The surface this nanobody covers on its target, an acylphosphatase from the Parcubacteria group, comprises one face of a helix, an adjacent β-strand and nearby loops. Every structure here is predicted, and every binding outcome is inferred from those models rather than measured.

Target sequence: MRASILISGKVQGVFFRVSGLSLAQRFGLKCITKNKSDGTVQFIVGGEGINIEKFISWCNGGPPLAKVINVEVTWLNSLPKTDRSQAEK

Starting nanobody: QVQLVESGGGSVQPGESLRLSCQASGRGYDILAIAWYRQAPGKQRELVARITSGGRTTYGDSAWGRFTISRDNTRNTVYLQMTSLNVEDTAVYYCNGAERRPGYPSKVTYYWGRGTQVTVSS

A model of the two together, with the target as the first chain:
């Protein structure tokens, strides 16, 4: 599975990208990252969906100096795994 | 947008219990999960517990079997039952919601509540 993760807040210049790359490696995820000109941090991750979900959970908090306001995840090649789906209702 | 409102925080002594509530309100969107995070002074915000819309739970290391997350669908509320509290549990506790946008099934947005303070002291 692949996901694009966009993180807003006080998130640049706080070691977000370095910390995220290290964590992604520990989760066995392929990962690229960039600071965007609008002040956001982007990760693009690929791997097992459960490990991507663990990574997203970390992104919501970030490293100690970050102040995460918003996280937007776009799943690029499948719907996110849930216990429930809108399509099944 | 869904609004998340935390309540139930306060001051307690070590060994006591508290129950935090997170109530979701506003226009209905596809809520995938609600989670509790906490942030103590000088520390990063960390996951405490998560519950999905189908009831699957995940706990962070800090919970150590002392905390239980639950959902009351009739009240649209998620609870964090905290027992055996100690001074290291002192933090601001935040509710975080994962919401799928209508018409955009591949997009999920995460929103924060404003937080509720829990203080554990003698």
């Amino acid at each position: 599975m692949r996901a694009s993760i966009l993180i807003s807040g006080k998130v640049q210049g706080v070691f977000f990208r370095v910390s995220g790359l290290s964590l992604a490696q520990r989760f066995g995820l392929k990962c690229i990252t960039k600071n965007k000109s609008d002040g956001t941090v982007q990760f693009i991750v690929g791997g097992e969906g459960i490990n991507i979900e663990k990574f997203i959970s970390w992104c919501n908090g970030g490293p100690p100096l970050a102040k995460v306001i918003n996280v937007e995840v776009t799943w690029l090649n499948s719907l996110p795994k849930t216990d429930r789906s809108q399509a099944e209702k | 947008q869904v609004q998340l409102v935390e309540s139930g925080g306060g001051s307690v002594q070590p060994g006591e219990s508290l129950r935090l509530s997170c109530q979701a309100s506003g226009r209905g969107y596809d809520i995938l999960a609600i989670a509790w995070y906490r942030q103590a002074p000088g520390k990063q915000r960390e996951l405490v517990a998560r519950i999905t819309s189908g009831g699957r739970t995940t706990y962070g290391d800090s919970a150590w079997g002392r905390f239980t997350i639950s959902r009351d669908n009739t009240r649209n509320t998620v609870y964090l039952q905290m027992t055996s509290l100690n001074v290291e549990d002192t933090a601001v506790y935040y509710c975080n919601g994962a919401e799928r946008r209508p018409g955009y099934p591949s997009k999920v947005t995460y929103y924060w509540g404003r937080g509720t303070q829990v203080t554990v002291s003698s």

Numbering runs sequentially along each chain and follows no antibody scheme. At the outset, the binder's CDR3 residues Ser106, Val108 and Tyr110 form backbone hydrogen bonds with target Trp75, Val73 and Val71, respectively, while its framework residues Tyr37 and Trp112 rest against target Asn60. Each trial edits the parent sequence, meaning the best design so far.

Trial 1 combines p.Leu32Ala in CDR1 with p.Arg50Ala in CDR2. Leu32 has no lasting target contact, and Arg50 only grazes target Ser57. Predicted affinity goes down, and both edits are dropped. No reliable pose emerges, so contacts cannot explain the loss or assign it to either edit.

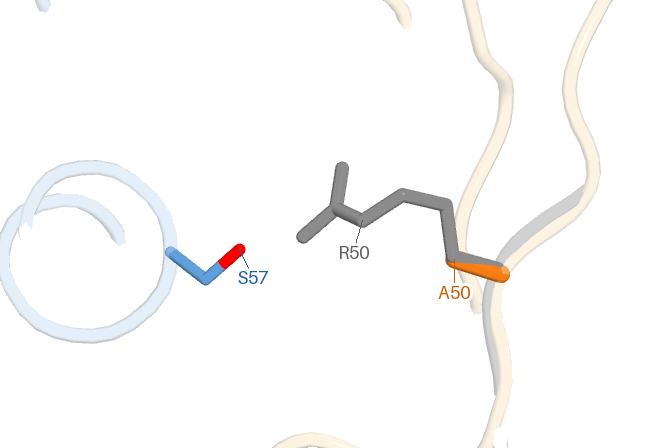
The p.Arg50Ala edit is laid onto the parent's pose near target Ser57, with the old side chain gray, the new one orange and target residues blue. Only one of the repeated predictions is pictured each time, with dashes for its possible hydrogen bonds; the description keeps to bonds found in a majority of the models.

Trial 2 makes p.Tyr111Asn in CDR3, where the tyrosine has no consistent target partner. Set against the parent sequence, the variant shows superior predicted binding and is carried forward. Asn111 brushes target Asn70, and binder Arg100 gains a hydrogen bond to the backbone of target Pro80. A small amide may suit this polar neighbor better than a ring, though the contact is faint.

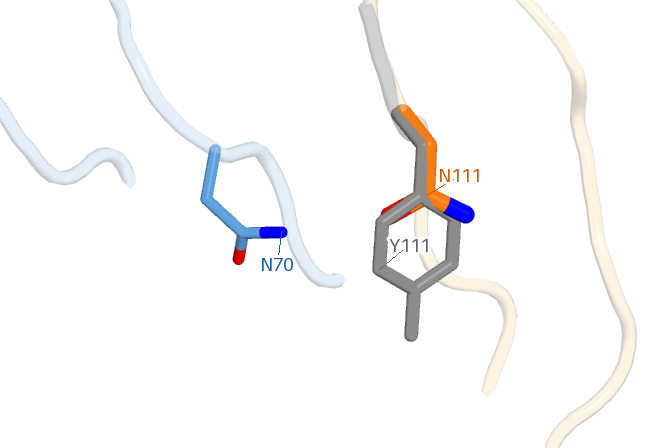
The p.Tyr111Asn edit is shown beside target Asn70.

Trial 3 tests p.Val108Gly in CDR3. The valine pairs with the backbone of target Val73 and leans on target Pro80. Modelled engagement wanes sharply, so valine stays. The variant cannot be placed with confidence. Glycine removes the side chain and frees the backbone, which plausibly destabilizes the strand pairing.

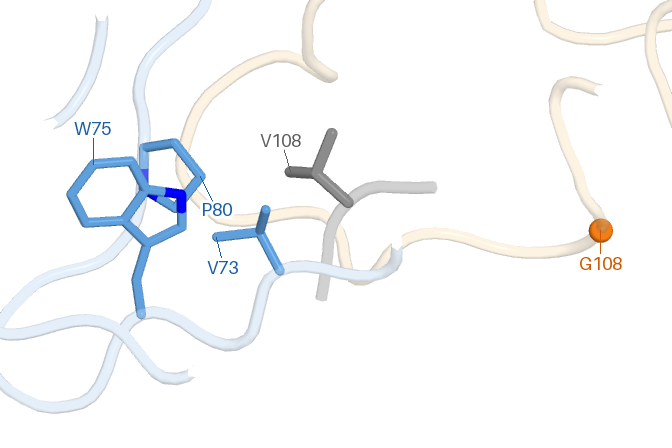
The p.Val108Gly edit is laid onto the parent's pose, with target Val73, Trp75 and Pro80.

Trial 4 introduces p.Pro105Tyr, replacing a CDR3 proline that rests on target Leu79. Judged against the parent sequence, the edit confers diminished predicted binding and is set aside. Tyr105 finds no stable partner, and the pose shifts. Binder Arg100 loses its bond to target Pro80, while binder Lys107 trades packing against target Thr74 for Glu72. Proline's rigidity probably helps position the loop.

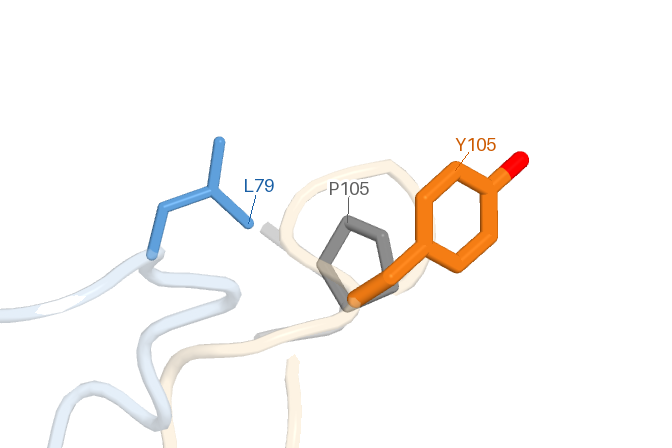
The p.Pro105Tyr edit is shown with target Leu79.

Trial 5 makes p.Tyr110Leu in CDR3. Besides pairing with the strand, the tyrosine lies against target Ile56 and Asn60 on the helix and Val71 and Val73 on the strand. Once leucine is introduced, the predicted interaction weakens greatly, and the edit is discarded. No dependable pose results. Leucine is hydrophobic but likely lacks the reach and flat face to span both elements.

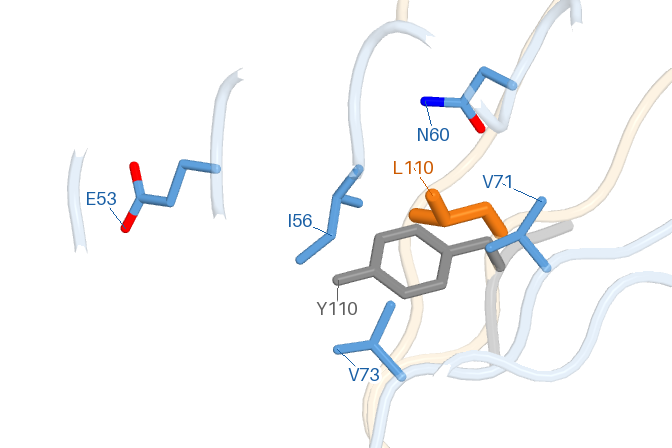
The p.Tyr110Leu edit appears among target Glu53, Ile56, Asn60, Val71 and Val73.

Trial 6 considers p.Ser106Asn, at the CDR3 position paired with target Trp75. Relative to the parent sequence, computed affinity is raised, and the edit is kept. Asn106 preserves the pairing and adds a hydrogen bond to the backbone of the same tryptophan. The longer polar side chain seems to fasten this end of the strand.

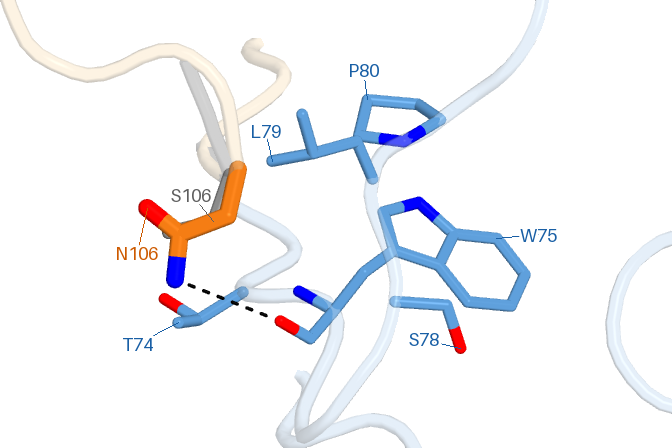
The p.Ser106Asn edit is shown with target Thr74, Trp75, Ser78, Leu79 and Pro80.

Trial 7 tests p.Thr52Asn in CDR2, where threonine lightly touches target Asp83. Predicted affinity falls, and the parent sequence stands. Asn52 makes no persistent target contact, but losing so faint a touch explains little.

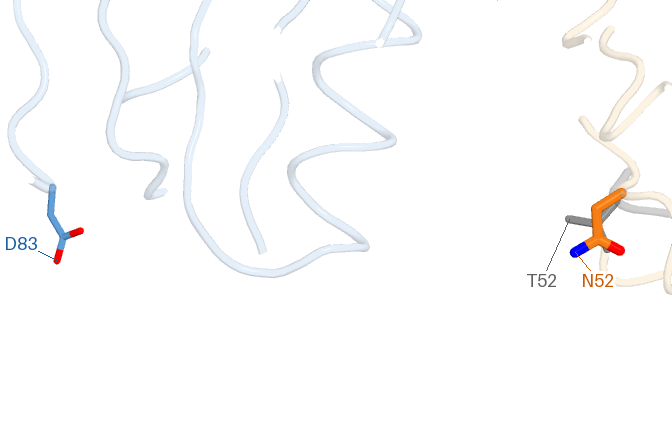
The p.Thr52Asn edit is shown near target Asp83.

Trial 8 pairs p.Ile34Met in CDR1 with p.Thr52Asn. Ile34 has no regular target contact, while Thr52 grazes target Asp83. Against the parent sequence, predicted binding is far inferior, and the pair is dropped. Met34 also lacks a partner, Asn52 skims target Glu88, and binder Arg101 loses its salt bridge to target Glu72. The loss exceeds that from p.Thr52Asn alone, suggesting that methionine adds an indirect cost, perhaps through the nanobody's internal packing.

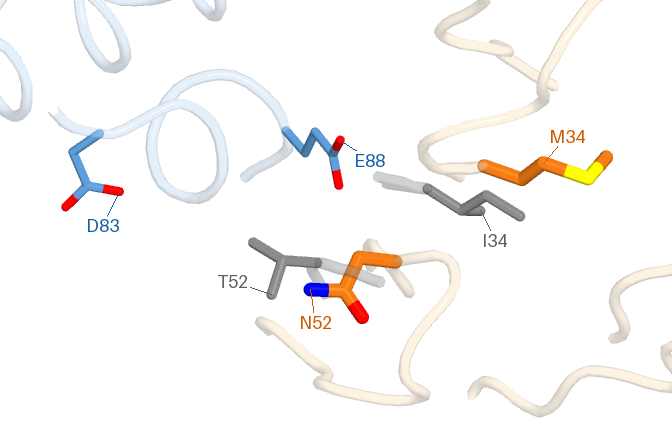
The p.Thr52Asn and p.Ile34Met edits appear with target Asp83 and Glu88.

Trial 9 makes p.Val108Tyr, at the valine that pairs with target Val73 and contacts target Pro80. Computed engagement wanes steeply, so valine remains. Tyr108 keeps the backbone pairing but lies against target Trp75 instead of Pro80. The pairing alone appears insufficient, and a large ring may fit less well than a compact, strand-favoring side chain.

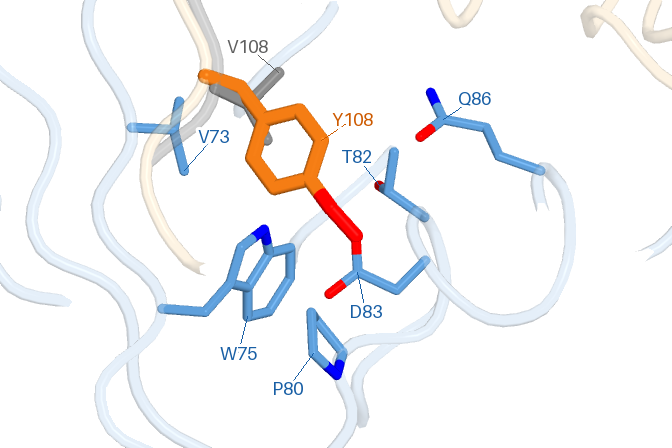
The p.Val108Tyr edit is shown with target Val73, Trp75, Pro80, Thr82, Asp83 and Gln86.

Trial 10 combines p.Gly54Pro and p.Arg56Ile in CDR2. Gly54 has no sustained contact, whereas Arg56, initially paired with target Glu53, now forms a salt bridge with target Asp83. Together the edits confer diminished modelled binding and are not retained. The pose moves, Pro54 finds no partner, and Ile56 only brushes target Ala87. The lost charge or a constrained loop could be responsible.

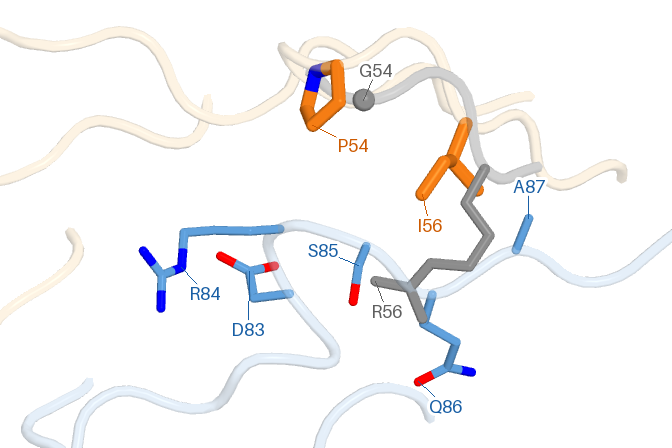
The p.Arg56Ile and p.Gly54Pro edits appear beside target Asp83 through Ala87.

Trial 11 introduces p.Pro102Arg at a CDR3 position without a steady target partner. With arginine in place, the predicted interaction weakens, and the parent sequence is unchanged. Arg102 gains no contact, and the salt bridge from binder Arg101 to target Glu72 disappears. Removing proline may alter how the loop presents that neighboring arginine.

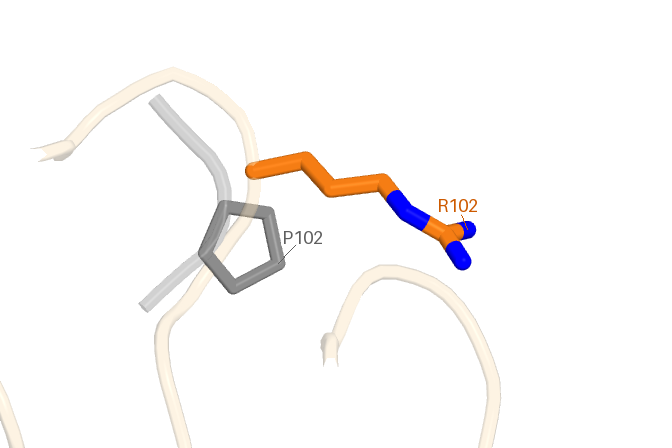
The p.Pro102Arg edit is shown with no target residue close enough to draw.

Trial 12 considers p.Thr52Asn and p.Pro102Arg together. Thr52 grazes target Asp83, and Pro102 has no lasting contact. Relative to the parent sequence, predicted affinity is raised, and both edits go forward, although each is unfavorable alone. Neither new residue holds the target steadily, but the pose shifts. In the binder's framework, Gln1 gains a hydrogen bond to target Asn70, and Trp112 gains packing and backbone pairing with target Ile69. Binder Gln44 leaves target Pro64, and binder Arg101 loses its bridge to target Glu72. The extended strand pairing may outweigh those losses, though the contacts do not reveal why it takes both edits.

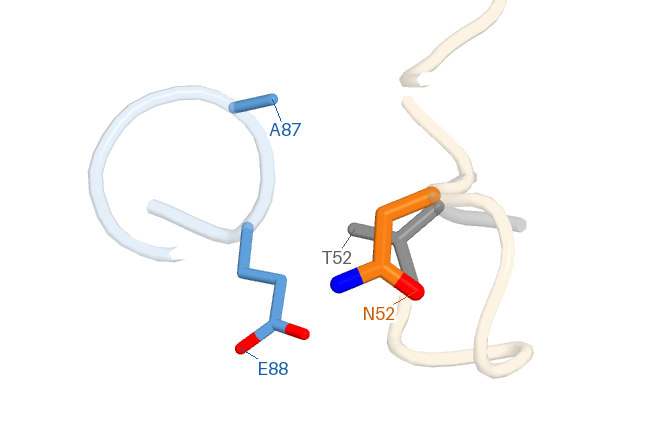
The p.Thr52Asn edit appears near target Ala87 and Glu88, with the earlier binder laid onto the variant's pose.

Trial 13 joins p.Ala33Arg in CDR1 to p.Tyr110Phe. Ala33 has no stable contact, and Tyr110 spans target Ile56, Asn60, Val71 and Val73. Predicted affinity goes up, and the variant becomes the parent sequence. Phe110 retains those contacts and adds Gln86 and Ala87 in the target's C-terminal tail, where Arg33 brushes Gln86, Ala87 and Lys89. Binder Leu32 settles against target Ala87, and binder Lys107 exchanges a salt bridge to target Glu72 for a hydrogen bond to Thr74. Removing the hydroxyl may let the tail approach the ring, but neither edit can be credited alone.

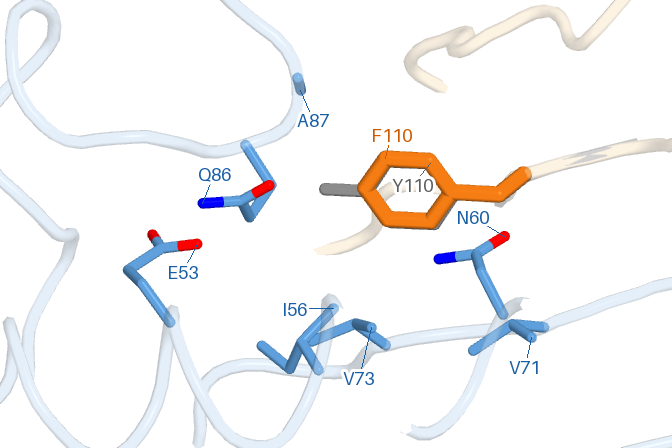
The p.Tyr110Phe edit appears among target Glu53, Ile56, Asn60, Val71, Val73, Gln86 and Ala87.

Trial 14 tests p.Phe110Val, replacing the ring that touches the target's helix, strand and tail. Set against the parent sequence, the variant has far inferior computed binding and is discarded. Val110 keeps its backbone pairing with target Val71 but packs against target Asn60 alone. It is presumably too short to fill the site.

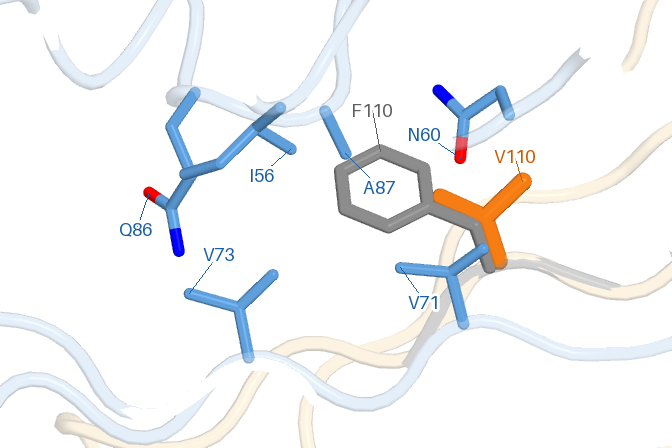
The p.Phe110Val edit is shown with target Ile56, Asn60, Val71, Val73, Gln86 and Ala87.

Trial 15 combines p.Asn52Thr with p.Arg100Trp in CDR3. Asn52 now grazes target Glu88, with which Arg100 forms a salt bridge. Predicted engagement wanes sharply, and neither edit is kept. Thr52 rests against target Glu88, Trp100 lies on target Arg84, and binder Phe110 loses target Gln86. The broken charge pair is a plausible cause, but the reversion also undoes half of the combination from trial 12.

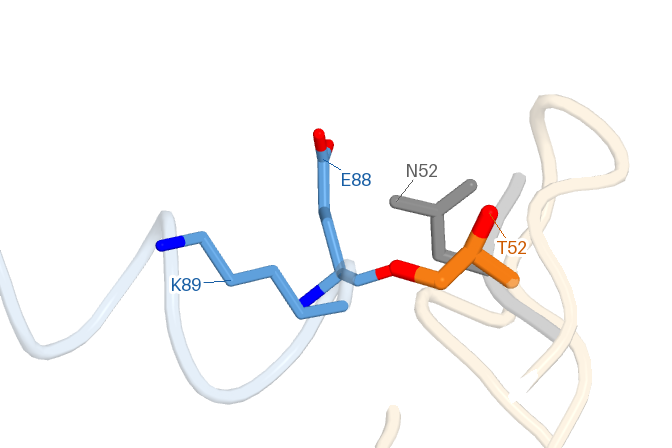
The p.Asn52Thr edit is shown beside target Glu88 and Lys89.

Trial 16 makes p.Asn106Asp and p.Val108Ala. Asn106 hydrogen-bonds to and rests on target Trp75, while Val108 pairs with target Val73 and touches target Ala87. Judged against the parent sequence, the edits confer greatly diminished predicted binding and are dropped. Both backbone pairings survive, and Asp106 gains a salt bridge to target Arg84. However, the other contacts of both positions vanish, as does the hydrogen bond from binder Lys107 to target Thr74. The new charge pair apparently cannot offset a looser fit, and each edit's share is unknown.

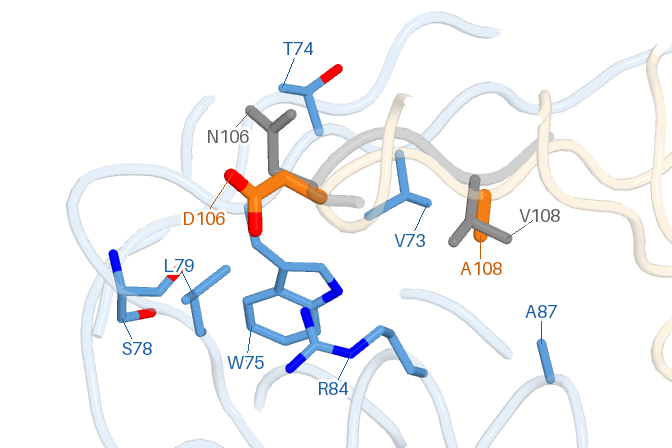
The p.Asn106Asp and p.Val108Ala edits appear with target residues including Val73, Thr74, Trp75, Arg84 and Ala87.

Trial 17 tests p.Val108Leu, again at the valine contacting target Val73 and Ala87. Once leucine is introduced, the modelled interaction weakens, so valine stays. Leu108 keeps the backbone pairing but leans on target Gln86, and binder Phe110 loses its packing against target Val73. Binder Arg33 gains hydrogen bonds to the target backbone at Ala87 and Lys89, while binder Arg50 trades its bond to target Lys89 for packing against Glu88. The longer side chain may disturb the neighboring ring, and it lacks valine's strand-favoring β-branch.

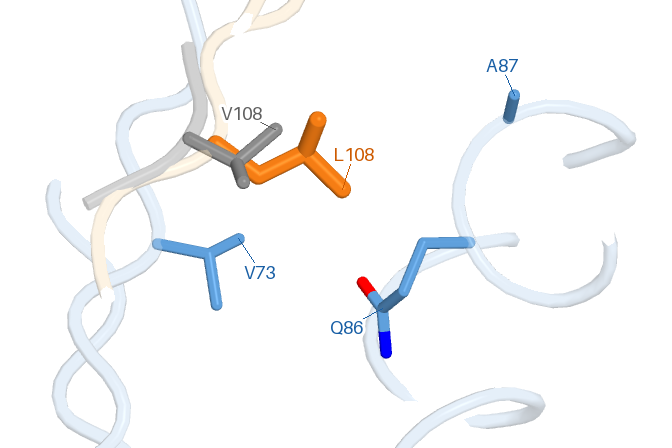
The p.Val108Leu edit is shown with target Val73, Gln86 and Ala87.

Trial 18 considers p.Arg56Glu with p.Asn111Tyr. Arg56 skims target Glu88, and Asn111 now hydrogen-bonds to target Asn70. Relative to the parent sequence, expected affinity is lowered, and both edits are set aside. Glu56 has no stable partner, Tyr111 replaces the hydrogen bond with packing, and binder Thr109 gains contact with target Glu72. A preference for Asn111 would agree with trial 2, although an acid near target Glu88 could also contribute.

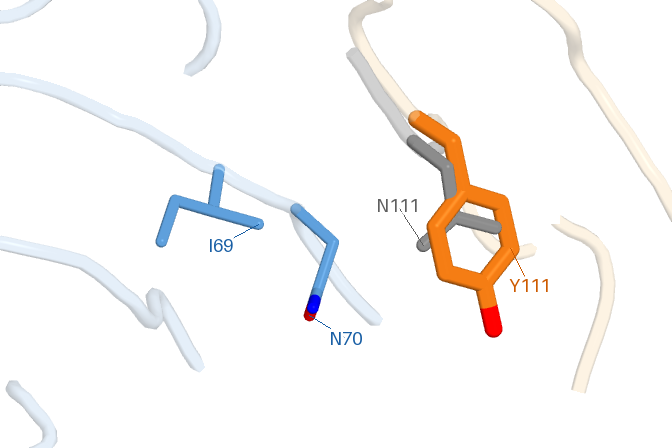
The p.Asn111Tyr edit appears beside target Ile69 and Asn70.

Trial 19 introduces p.Phe110His, where phenylalanine contacts target Ile56, Asn60, Val71, Val73, Gln86 and Ala87. Predicted affinity drops steeply, and phenylalanine is retained. His110 keeps only the backbone pairing with target Val71 and packing against target Asn60. Aromaticity alone seems insufficient, as the smaller, more polar ring is a poor match for this largely hydrophobic patch.

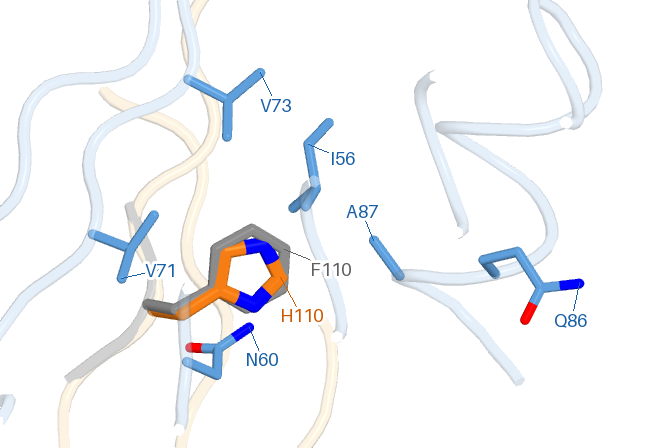
The p.Phe110His edit appears among target Ile56, Asn60, Val71, Val73, Gln86 and Ala87.

The best design overall comes from trial 13 and carries p.Ala33Arg, p.Thr52Asn, p.Pro102Arg, p.Ser106Asn, p.Tyr110Phe and p.Tyr111Asn. Its predicted binding is far better than that of the starting nanobody, and its interface is modelled with confidence.

Final nanobody: QVQLVESGGGSVQPGESLRLSCQASGRGYDILRIAWYRQAPGKQRELVARINSGGRTTYGDSAWGRFTISRDNTRNTVYLQMTSLNVEDTAVYYCNGAERRRGYPNKVTFNWGRGTQVTVSS

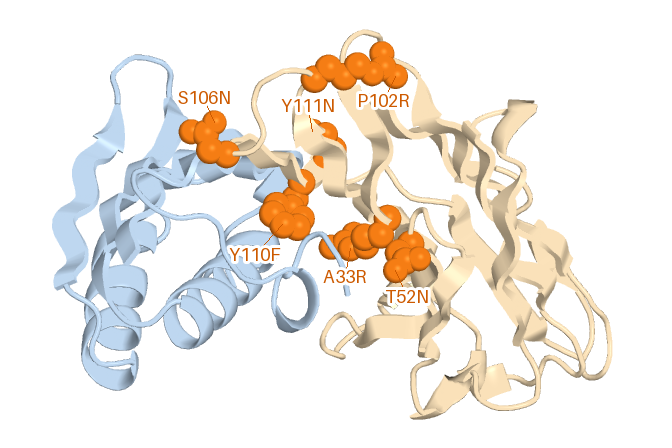
The whole final complex shows the target in pale blue and the binder in pale orange, with side chains that differ from the start as orange spheres.

The predictions favor a binder that lays a strand alongside the target's, pairing binder positions 106, 108, 110 and 112 with target Trp75, Val73, Val71 and Ile69. Binder position 110 needs a large, mostly nonpolar ring, phenylalanine or tyrosine, to bridge helix and strand; leucine, valine and histidine all fare far worse. Position 108 favors compact, β-branched valine over glycine, leucine or tyrosine. Asparagine suits positions 106 and 111, where it hydrogen-bonds to the backbone of target Trp75 and to target Asn70, respectively.

Around that core, the models favor keeping binder Pro105, with binder Lys107 against target Thr74. The target's tail is held by binder Leu32 and Ala98 against its Ala87, by binder Arg100 at its Glu88 and by binder Arg50 at its Lys89, although no single edit isolates these contacts. Binder Asn52 and Arg102 are best treated as a pair, since residues with little direct contact can still change the pose. Above all, the predictions argue against giving up close side-chain fit along the paired strand, even when the backbone bonds survive and new polar contacts appear elsewhere.